# Designing a minibinder for a DUF3047 protein

The target was a DUF3047 domain-containing protein from Rhodoferax.

Target sequence: ASPPANLRLSWRWRLDEGLKGTDLSTRKGDDSPLKVCVLFDMPLEKLGLIARNLLRLARAASDEKLPSATLCYVWDDKLSTETLLPNAYTDRVRLIVVTSGKAAALGQWVAQTRDVAADFRRAFGDESDSLPPVMAVLVGGDADNTGGDSLGYVDNLSFTP

Starting binder: MKPPYFEKRPNGELVVRHSSEDGKNLALVHNLDDGKLRIMEFDPKTGFLSKVPEKDTKKYLRQ

Co-folded model of the target and the binder:
């Protein structure tokens, strides 16, 4: 389904047990204890030739419709809020740090409201200046590169007009 | 090391526990095409989702 042109995503989250040794700029450190990601179906003609062909092959091999662009809002200990960076493995995933351990204490709820269209333009505007269809929103985290575990909480995740 | 899981509490809070125990990155996914909420495996290296076997859903999503 296509979202409206002015799309807001809101939630609260809280981190009680964080990860150690993370560094989102490297593959070895590419973990985040909490993330909220928006998965987009950006038209294939807006992708570079290599990325387009890889996605076409991956979609042919998969039972799931795979996104062409993924924007993840992440909690990170070290990077400042509003830091934008590509994922260490692929430019099909791009990250915005929205809660920083420099500014947020463990055990405290932090509310987030994001203008998804503006954030998409900031993250993927080199490829598309219009908001493509949103396929899904997810809550996750990972620890597979640094080898730790984490405990957090998310509530009130919703789109708002 | 604790196993990864999500838990939906009655008050609406979602507990998010992640670890490297199973080597899996789990995500709770709200699919906008069908409106359903599912546990899926998220590959951070590609951004792709894949199905979690049905037998494992209760292991990873607790009530």
């Amino acid at each position: 389904a296509s979202p409206p042109a002015n799309l807001r995503l809101s939630w609260r989250w809280r981190l009680d047990e964080g990860l150690k040794g993370t560094d989102l700029s490297t593959r070895k450190g590419d973990d985040s204890p909490l993330k909220v990601c928006v998965l987009f179906d950006m038209p294939l003609e807006k992708l570079g030739l290599i990325a387009r062909n890889l996605l076409r092959l991956a979609r042919a091999a998969s039972d799931e419709k795979l996104p062409s662009a993924t924007l993840c809002y992440v909690w990170d200990d070290k990077l400042s809020t509003e830091t934008l960076l590509p994922n260490a493995y692929t430019d099909r995933v791009r990250l915005i740090v929205v809660t920083s351990g420099k500014a947020a204490a463990l055990g405290q709820w932090v509310a987030q409201t994001r203008d998804v269209a503006a954030d998409f333009r900031r993250a993927f505007g080199d490829e598309s200046d219009s908001l493509p269809p949103v396929m899904a929103v997810l809550v996750g985290g990972d620890a597979d590169n640094t080898g730790g575990d984490s405990l957090g909480y998310v509530d009130n995740l919703s789109f708002t007009p | 090391m604790k196993p990864p899981y999500f838990e939906k509490r009655p008050n609406g809070e979602l507990v998010v526990r992640h670890s490297s125990e199973d080597g899996k990155n789990l995500a709770l996914v709200h699919n906008l095409d069908d409106g359903k909420l599912r546990i899926m495996e998220f590959d951070p290296k590609t951004g792709f989702l894949s199905k979690v076997p049905e037998k494992d859903t209760k292991k990873y999503l607790r009530q």

All structures were predicted, and each substitution's effect was inferred from a computed interface score rather than measured.

## Trial 1

V15F/L32D gave a far poorer predicted binder than the starting design, which remained the template. The binder's loop residue Leu32 had rested against target Val134, Met135 and Phe159; Asp32 touched only Met135. A carboxylate probably suited this hydrophobic patch badly, although Phe15 in strand 2, which added contact with target Leu151, may have shared the blame.

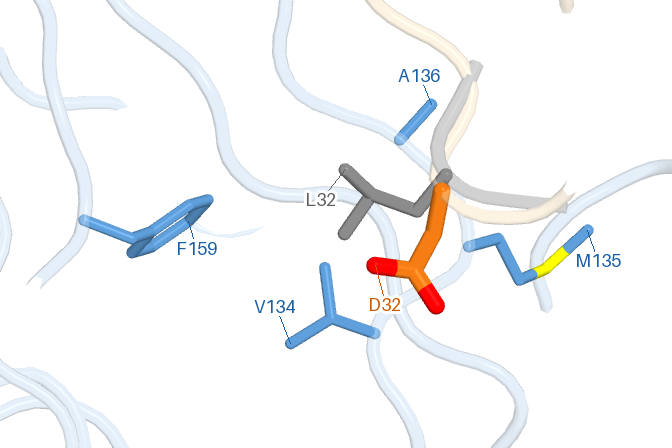
L32D, with the old side chain in gray, the new one in orange, and target Val134, Met135 and Phe159 in blue. The close-ups each come from a single predicted structure, whose polar contacts are dashed; only those that persist from model to model count as bonds in the text.

## Trial 2

H18N/H30K was predicted to boost binding and became the template. In strand 2, Asn18 traded histidine's hydrogen bond to the target Gly141 backbone for bonds to target Ser150 and the Pro33 backbone. Lys30 in strand 3 simply kept the backbone bond to target Val137. The compact amide seemed the likelier contributor, but neither substitution was tested alone.

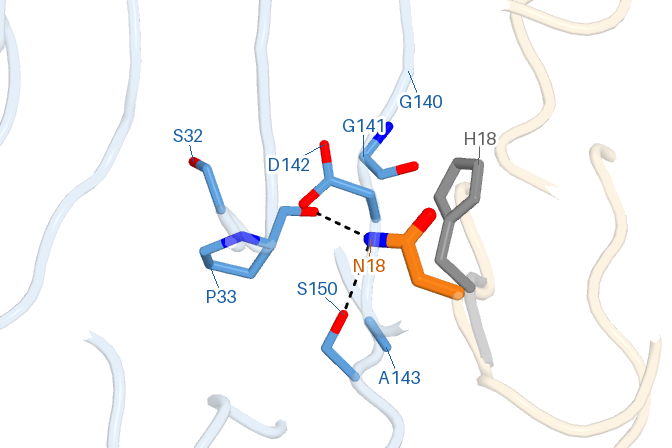
H18N among target Pro33, Gly141, Asp142 and Ser150.

## Trial 3

By the score, V15L/N18W/K51E was far inferior. Trp18 spread over target Pro33 and Gly140 but lost the side-chain bond to Ser150. Glu51 replaced a binder loop's salt bridge to target Asp63 with a negative charge near Glu64, while Leu15 added contact with target Leu151. Lost hydrogen bonding and charge repulsion plausibly outweighed the extra packing.

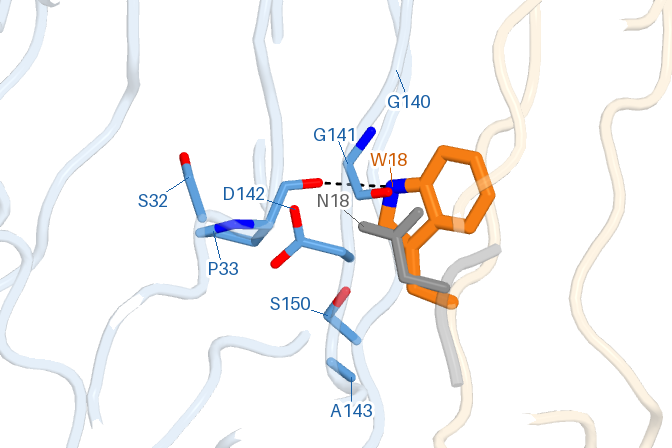
N18W beside target Pro33, Gly140 and Ser150.

## Trial 4

F6I/A27E left predicted binding about the same and was not kept. Glu27 in strand 3 formed a salt bridge with target Lys35 but also approached the like-charged Asp142. In strand 1, Ile6 only grazed target Val139 and Gly140, where phenylalanine had packed. Gains and losses may have cancelled.

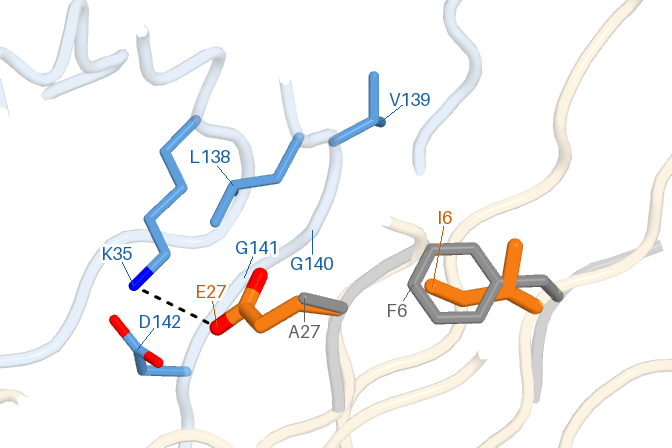
A27E and F6I with target Lys35, Val139, Gly140 and Asp142.

## Trial 5

A27I/V29H/K45S was predicted to diminish binding. In strand 3, Ile27 stayed against target Leu138, but His29 contacted Ala136 instead of that leucine. The short Ser45 hardly reached target Tyr89, against which the lysine had lain. Either loss of nonpolar contact could have mattered.

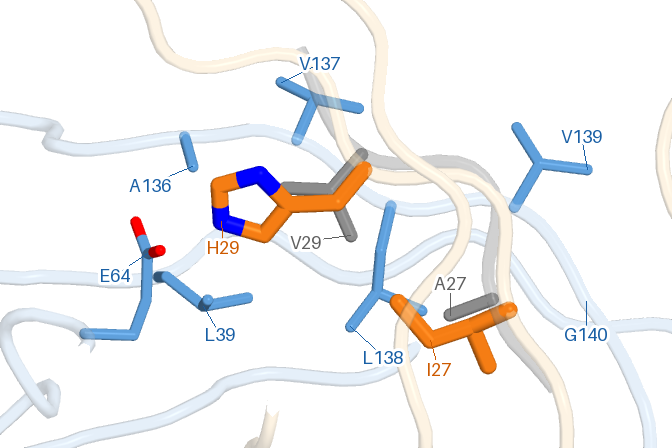
V29H and A27I near target Ala136 and Leu138.

## Trial 6

R9K/R17K scored about level with the template, which was retained. Lys17 in strand 2 kept contact with target Leu151 but lost arginine's salt bridges to Glu17 and Asp149. Lys9 gave up a faint contact with target Tyr153. The salt bridges apparently contributed little.

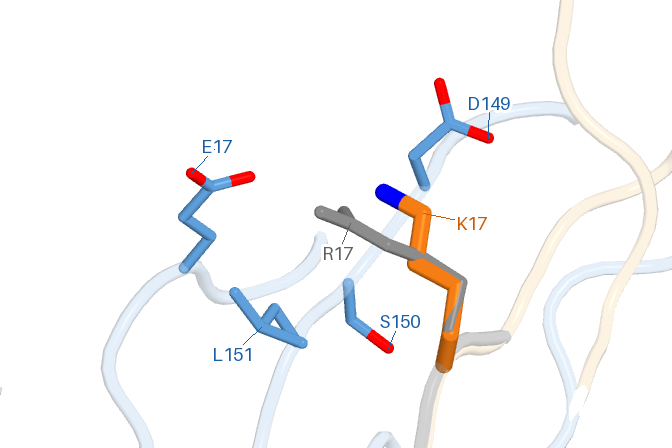
R17K with target Glu17, Asp149 and Leu151.

## Trial 7

L28W/L32M produced a poorer predicted binder. Trp28 in strand 3 preserved the backbone bond to target Val139, and Met32 reached the same hydrophobic patch as leucine, so their own contacts did not explain the decline. Elsewhere, binder Phe6 lost its packing against target Val139 and Gly140, perhaps in accommodating the bulky tryptophan.

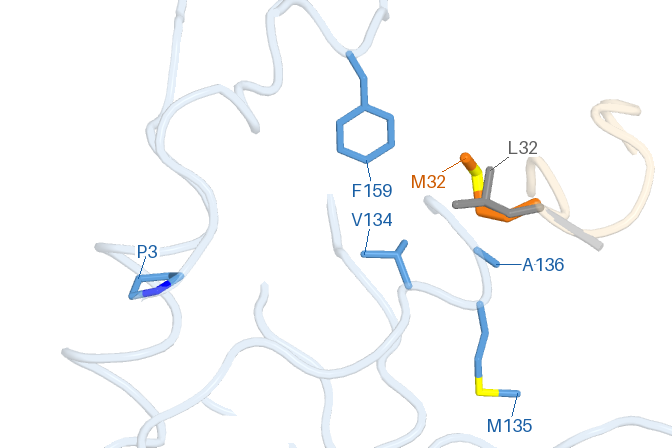
L32M beside target Val134, Met135 and Phe159.

## Trial 8

With V16A/L32F, predicted binding hardly moved, and the template stood. Ala16 in strand 2 kept its backbone bond to target Gly152 but no longer reached Leu34. Phe32 covered target Val134, Met135 and Phe159, as leucine had. That patch seemed to accept an aromatic ring, though opposing effects could have been hidden.

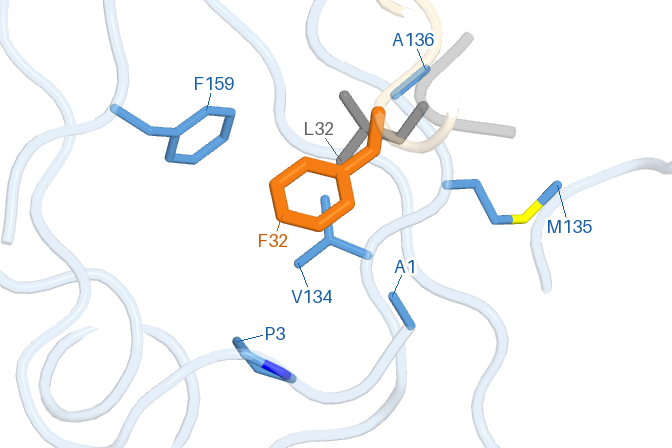
L32F beside target Val134, Met135 and Phe159.

## Trial 9

L14N/L26Q was predicted to diminish binding sharply. Leu14 in strand 2 had lain against target Val139; Asn14 lost that contact while adding a hydrogen bond to the target Val154 backbone. Gln26 in strand 3, like the leucine before it, only skimmed the target. The new bond probably could not replace hydrophobic packing, and removing Leu26 may have added to the cost.

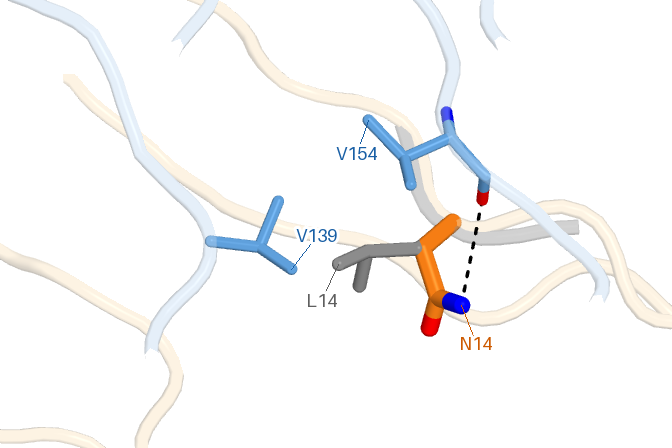
L14N with target Val139 and Val154.

## Trial 10

M1Q/F42Y was superior by the score and was carried forward. Tyr42 in strand 4 stayed against target Leu138 but lost phenylalanine's contact with Lys35. The terminal Gln1, like methionine, only brushed target Gly147 and Asp149. A hydroxyl might suit the charged surroundings of Tyr42, but the contacts offered no clear reason for the gain.

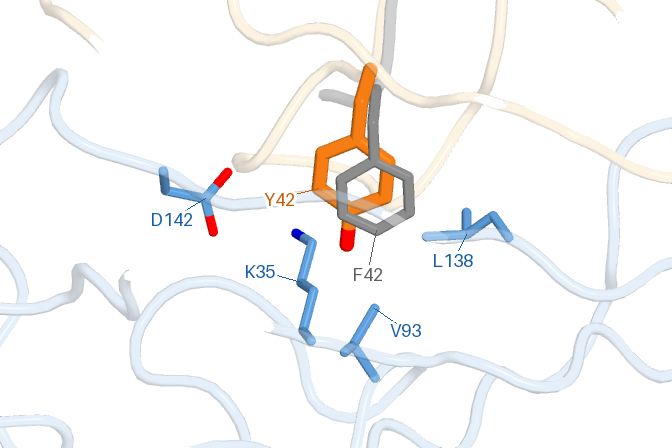
F42Y among target Lys35, Val93, Leu138 and Asp142.

## Trial 11

Q1K/L14S made a poorer predicted binder than the new template. Ser14 maintained the backbone bond to target Val154 but lost Val139, as asparagine had. Lys1 gave up only marginal contacts, which again pointed to the missing leucine.

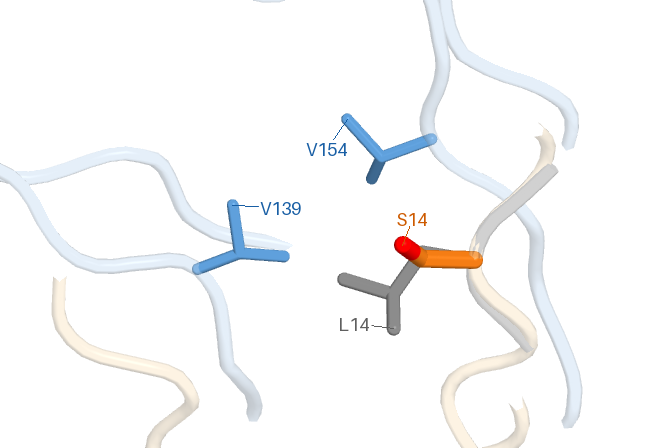
L14S with target Val139 and Val154.

## Trial 12

L14N/K51R proved inferior by the score. Arg51 added a salt bridge to target Glu64, which lysine had merely touched, while Asn14 again lost target Val139. Every polar replacement of binder Leu14 had now accompanied a decline, suggesting that its nonpolar bulk mattered.

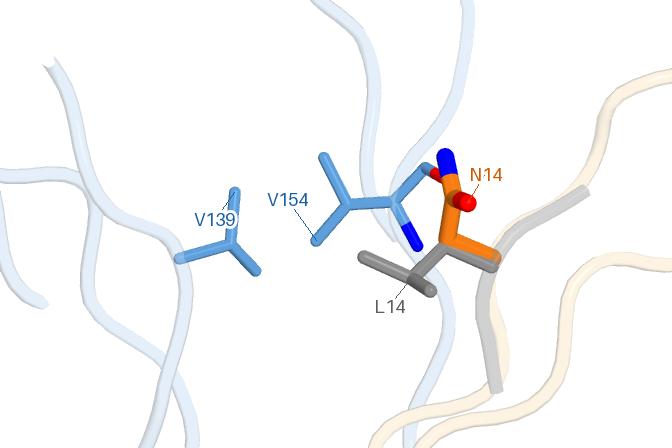
L14N beside target Val139 and Val154.

## Trial 13

Q1M/V16A/K30Y was predicted to diminish binding. Met1 remained peripheral, Tyr30 kept the backbone bond to target Val137, and Ala16 lost target Leu34. Binder Leu14 also shifted its packing from target Val139 to Val154. Because V16A had been tolerated alongside L32F, it could not be assigned sole blame.

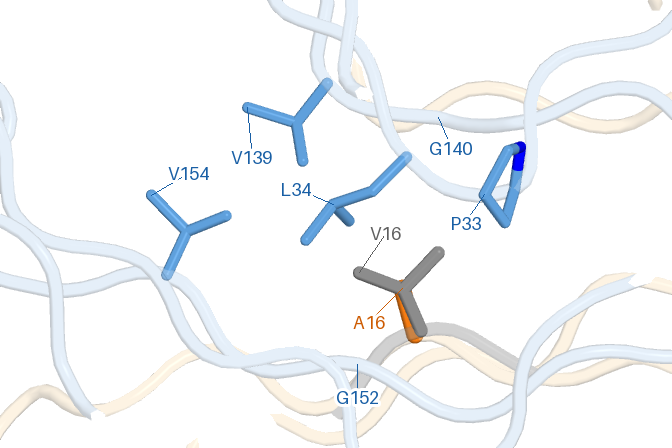
V16A near target Leu34, Val139 and Gly152.

## Trial 14

S20N/K51L yielded a comparable predicted binder and was set aside. The loop residue Asn20 exchanged serine's hydrogen bond to the target Gly147 backbone for contact with Asp144. Leu51 lay against target Glu64 as lysine had, suggesting that a positive charge was dispensable there.

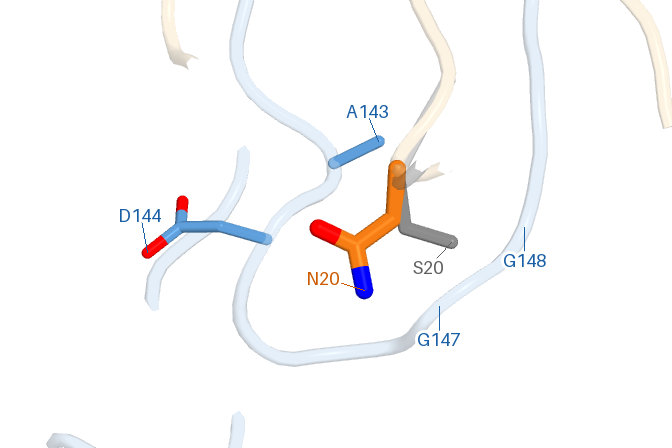
S20N near target Asp144 and Gly147.

## Trial 15

Q1L/R17V/G47F was roughly neutral by the score and was not adopted. Val17 lost the salt bridge to target Glu17 and most contact with Leu151, and Leu1 had no stable partner. Phe47 in strand 5 settled against target Val93, which glycine had scarcely reached. This new hydrophobic contact may have offset the losses.

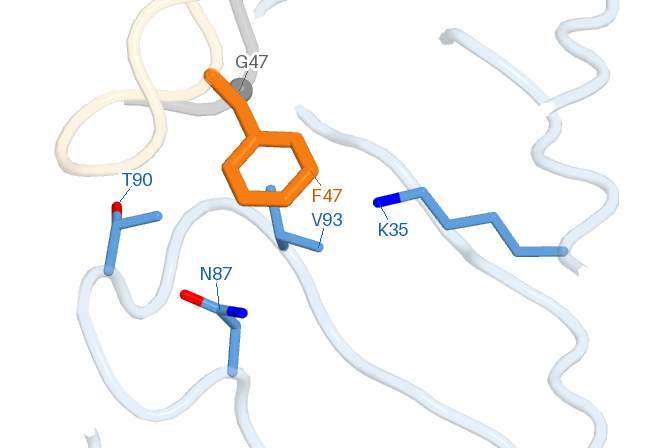
G47F among target Lys35, Asn87, Thr90 and Val93.

## Trial 16

E21S/L49V/L61Y gave a better predicted binder and became the template. Binder loop positions 21 and 61 had no lasting target contact before or after, and Val49 in strand 5 lost leucine's packing against target Leu39. These contacts did not account for the improvement. It may have been indirect: binder Val29 regained target Leu138, and binder Gln1 hydrogen-bonded to the target Gly148 backbone.

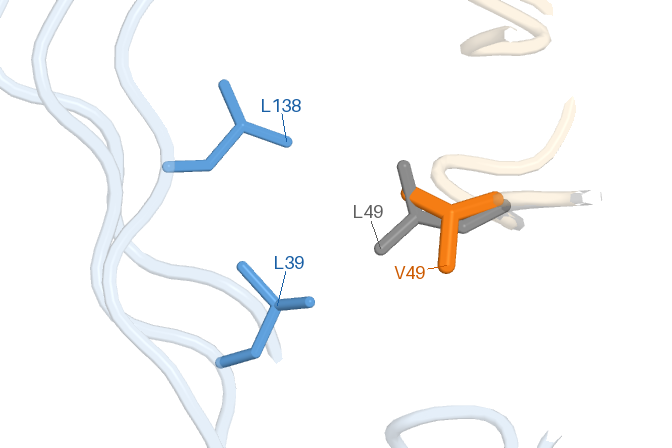
L49V with target Leu39 and Leu138.

## Trial 17

Predicted binding was essentially unchanged by R17K/D33E, so the template stayed. Lys17 again gave up the salt bridges to target Glu17 and Asp149 while retaining Leu151. The loop residue Glu33, like aspartate, only brushed target Met135. As in trial 6, arginine appeared replaceable.

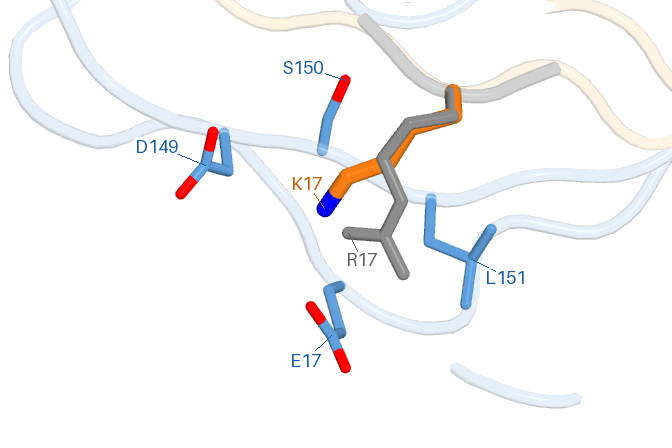
R17K beside target Glu17, Asp149 and Leu151.

## Trial 18

L28A/K30L scored much like the template and was not kept. Both strand 3 residues preserved their backbone hydrogen bonds, Ala28 to target Val139 and Leu30 to target Val137. Strand pairing uses main-chain atoms, which probably explained why such different side chains were tolerated.

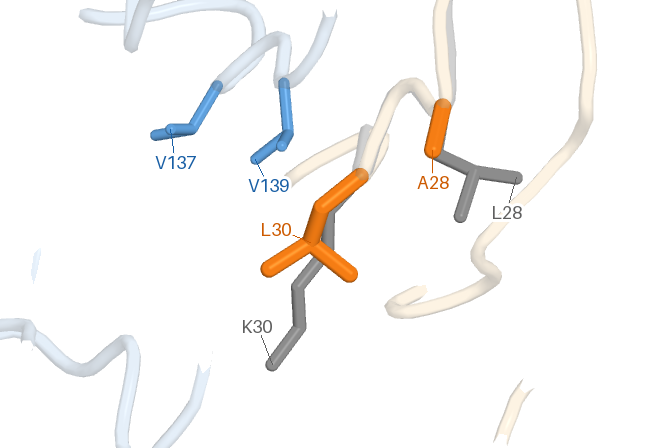
L28A and K30L with target Val137 and Val139.

## What the predictions favored

The best design came from trial 16. It carried M1Q/H18N/E21S/H30K/F42Y/L49V/L61Y and was a far better predicted binder than the start, with a confidently modelled interface.

Final binder: QKPPYFEKRPNGELVVRNSSSDGKNLALVKNLDDGKLRIMEYDPKTGFVSKVPEKDTKKYYRQ

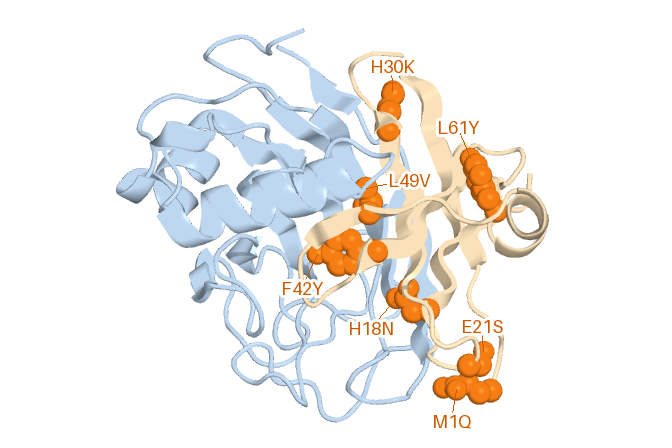
The final complex, with the target in pale blue, the binder in pale orange, and side chains that differ from the start as orange spheres.

The predictions favored a binder that paired its backbone with target strands. Binder positions 14, 16 and 18 bonded to target Val154, Gly152 and Ser150, and binder positions 28, 30 and 32 to target Val139, Val137 and Met135.

Around this framework, they favored hydrophobic side chains, most clearly binder Leu14 against target Val139. Leucine or phenylalanine at binder position 32 suited the patch around target Phe159, while binder Val16 and Val29 covered target Leu34 and Leu138. Binder Phe48 lay against target Leu55, Ala58 and Leu66 but was never varied. A small hydrogen-bonding amide at binder position 18 and tyrosine at 42 each belonged to an improved design, whereas the salt bridges of binder Arg17 seemed optional.

The binder changes to avoid, all judged in combination with others, were polar residues at 14 or 29, aspartate at 32, tryptophan at 18, the L28W/L32M pair, and a negative charge at 51 beside target Asp63 and Glu64.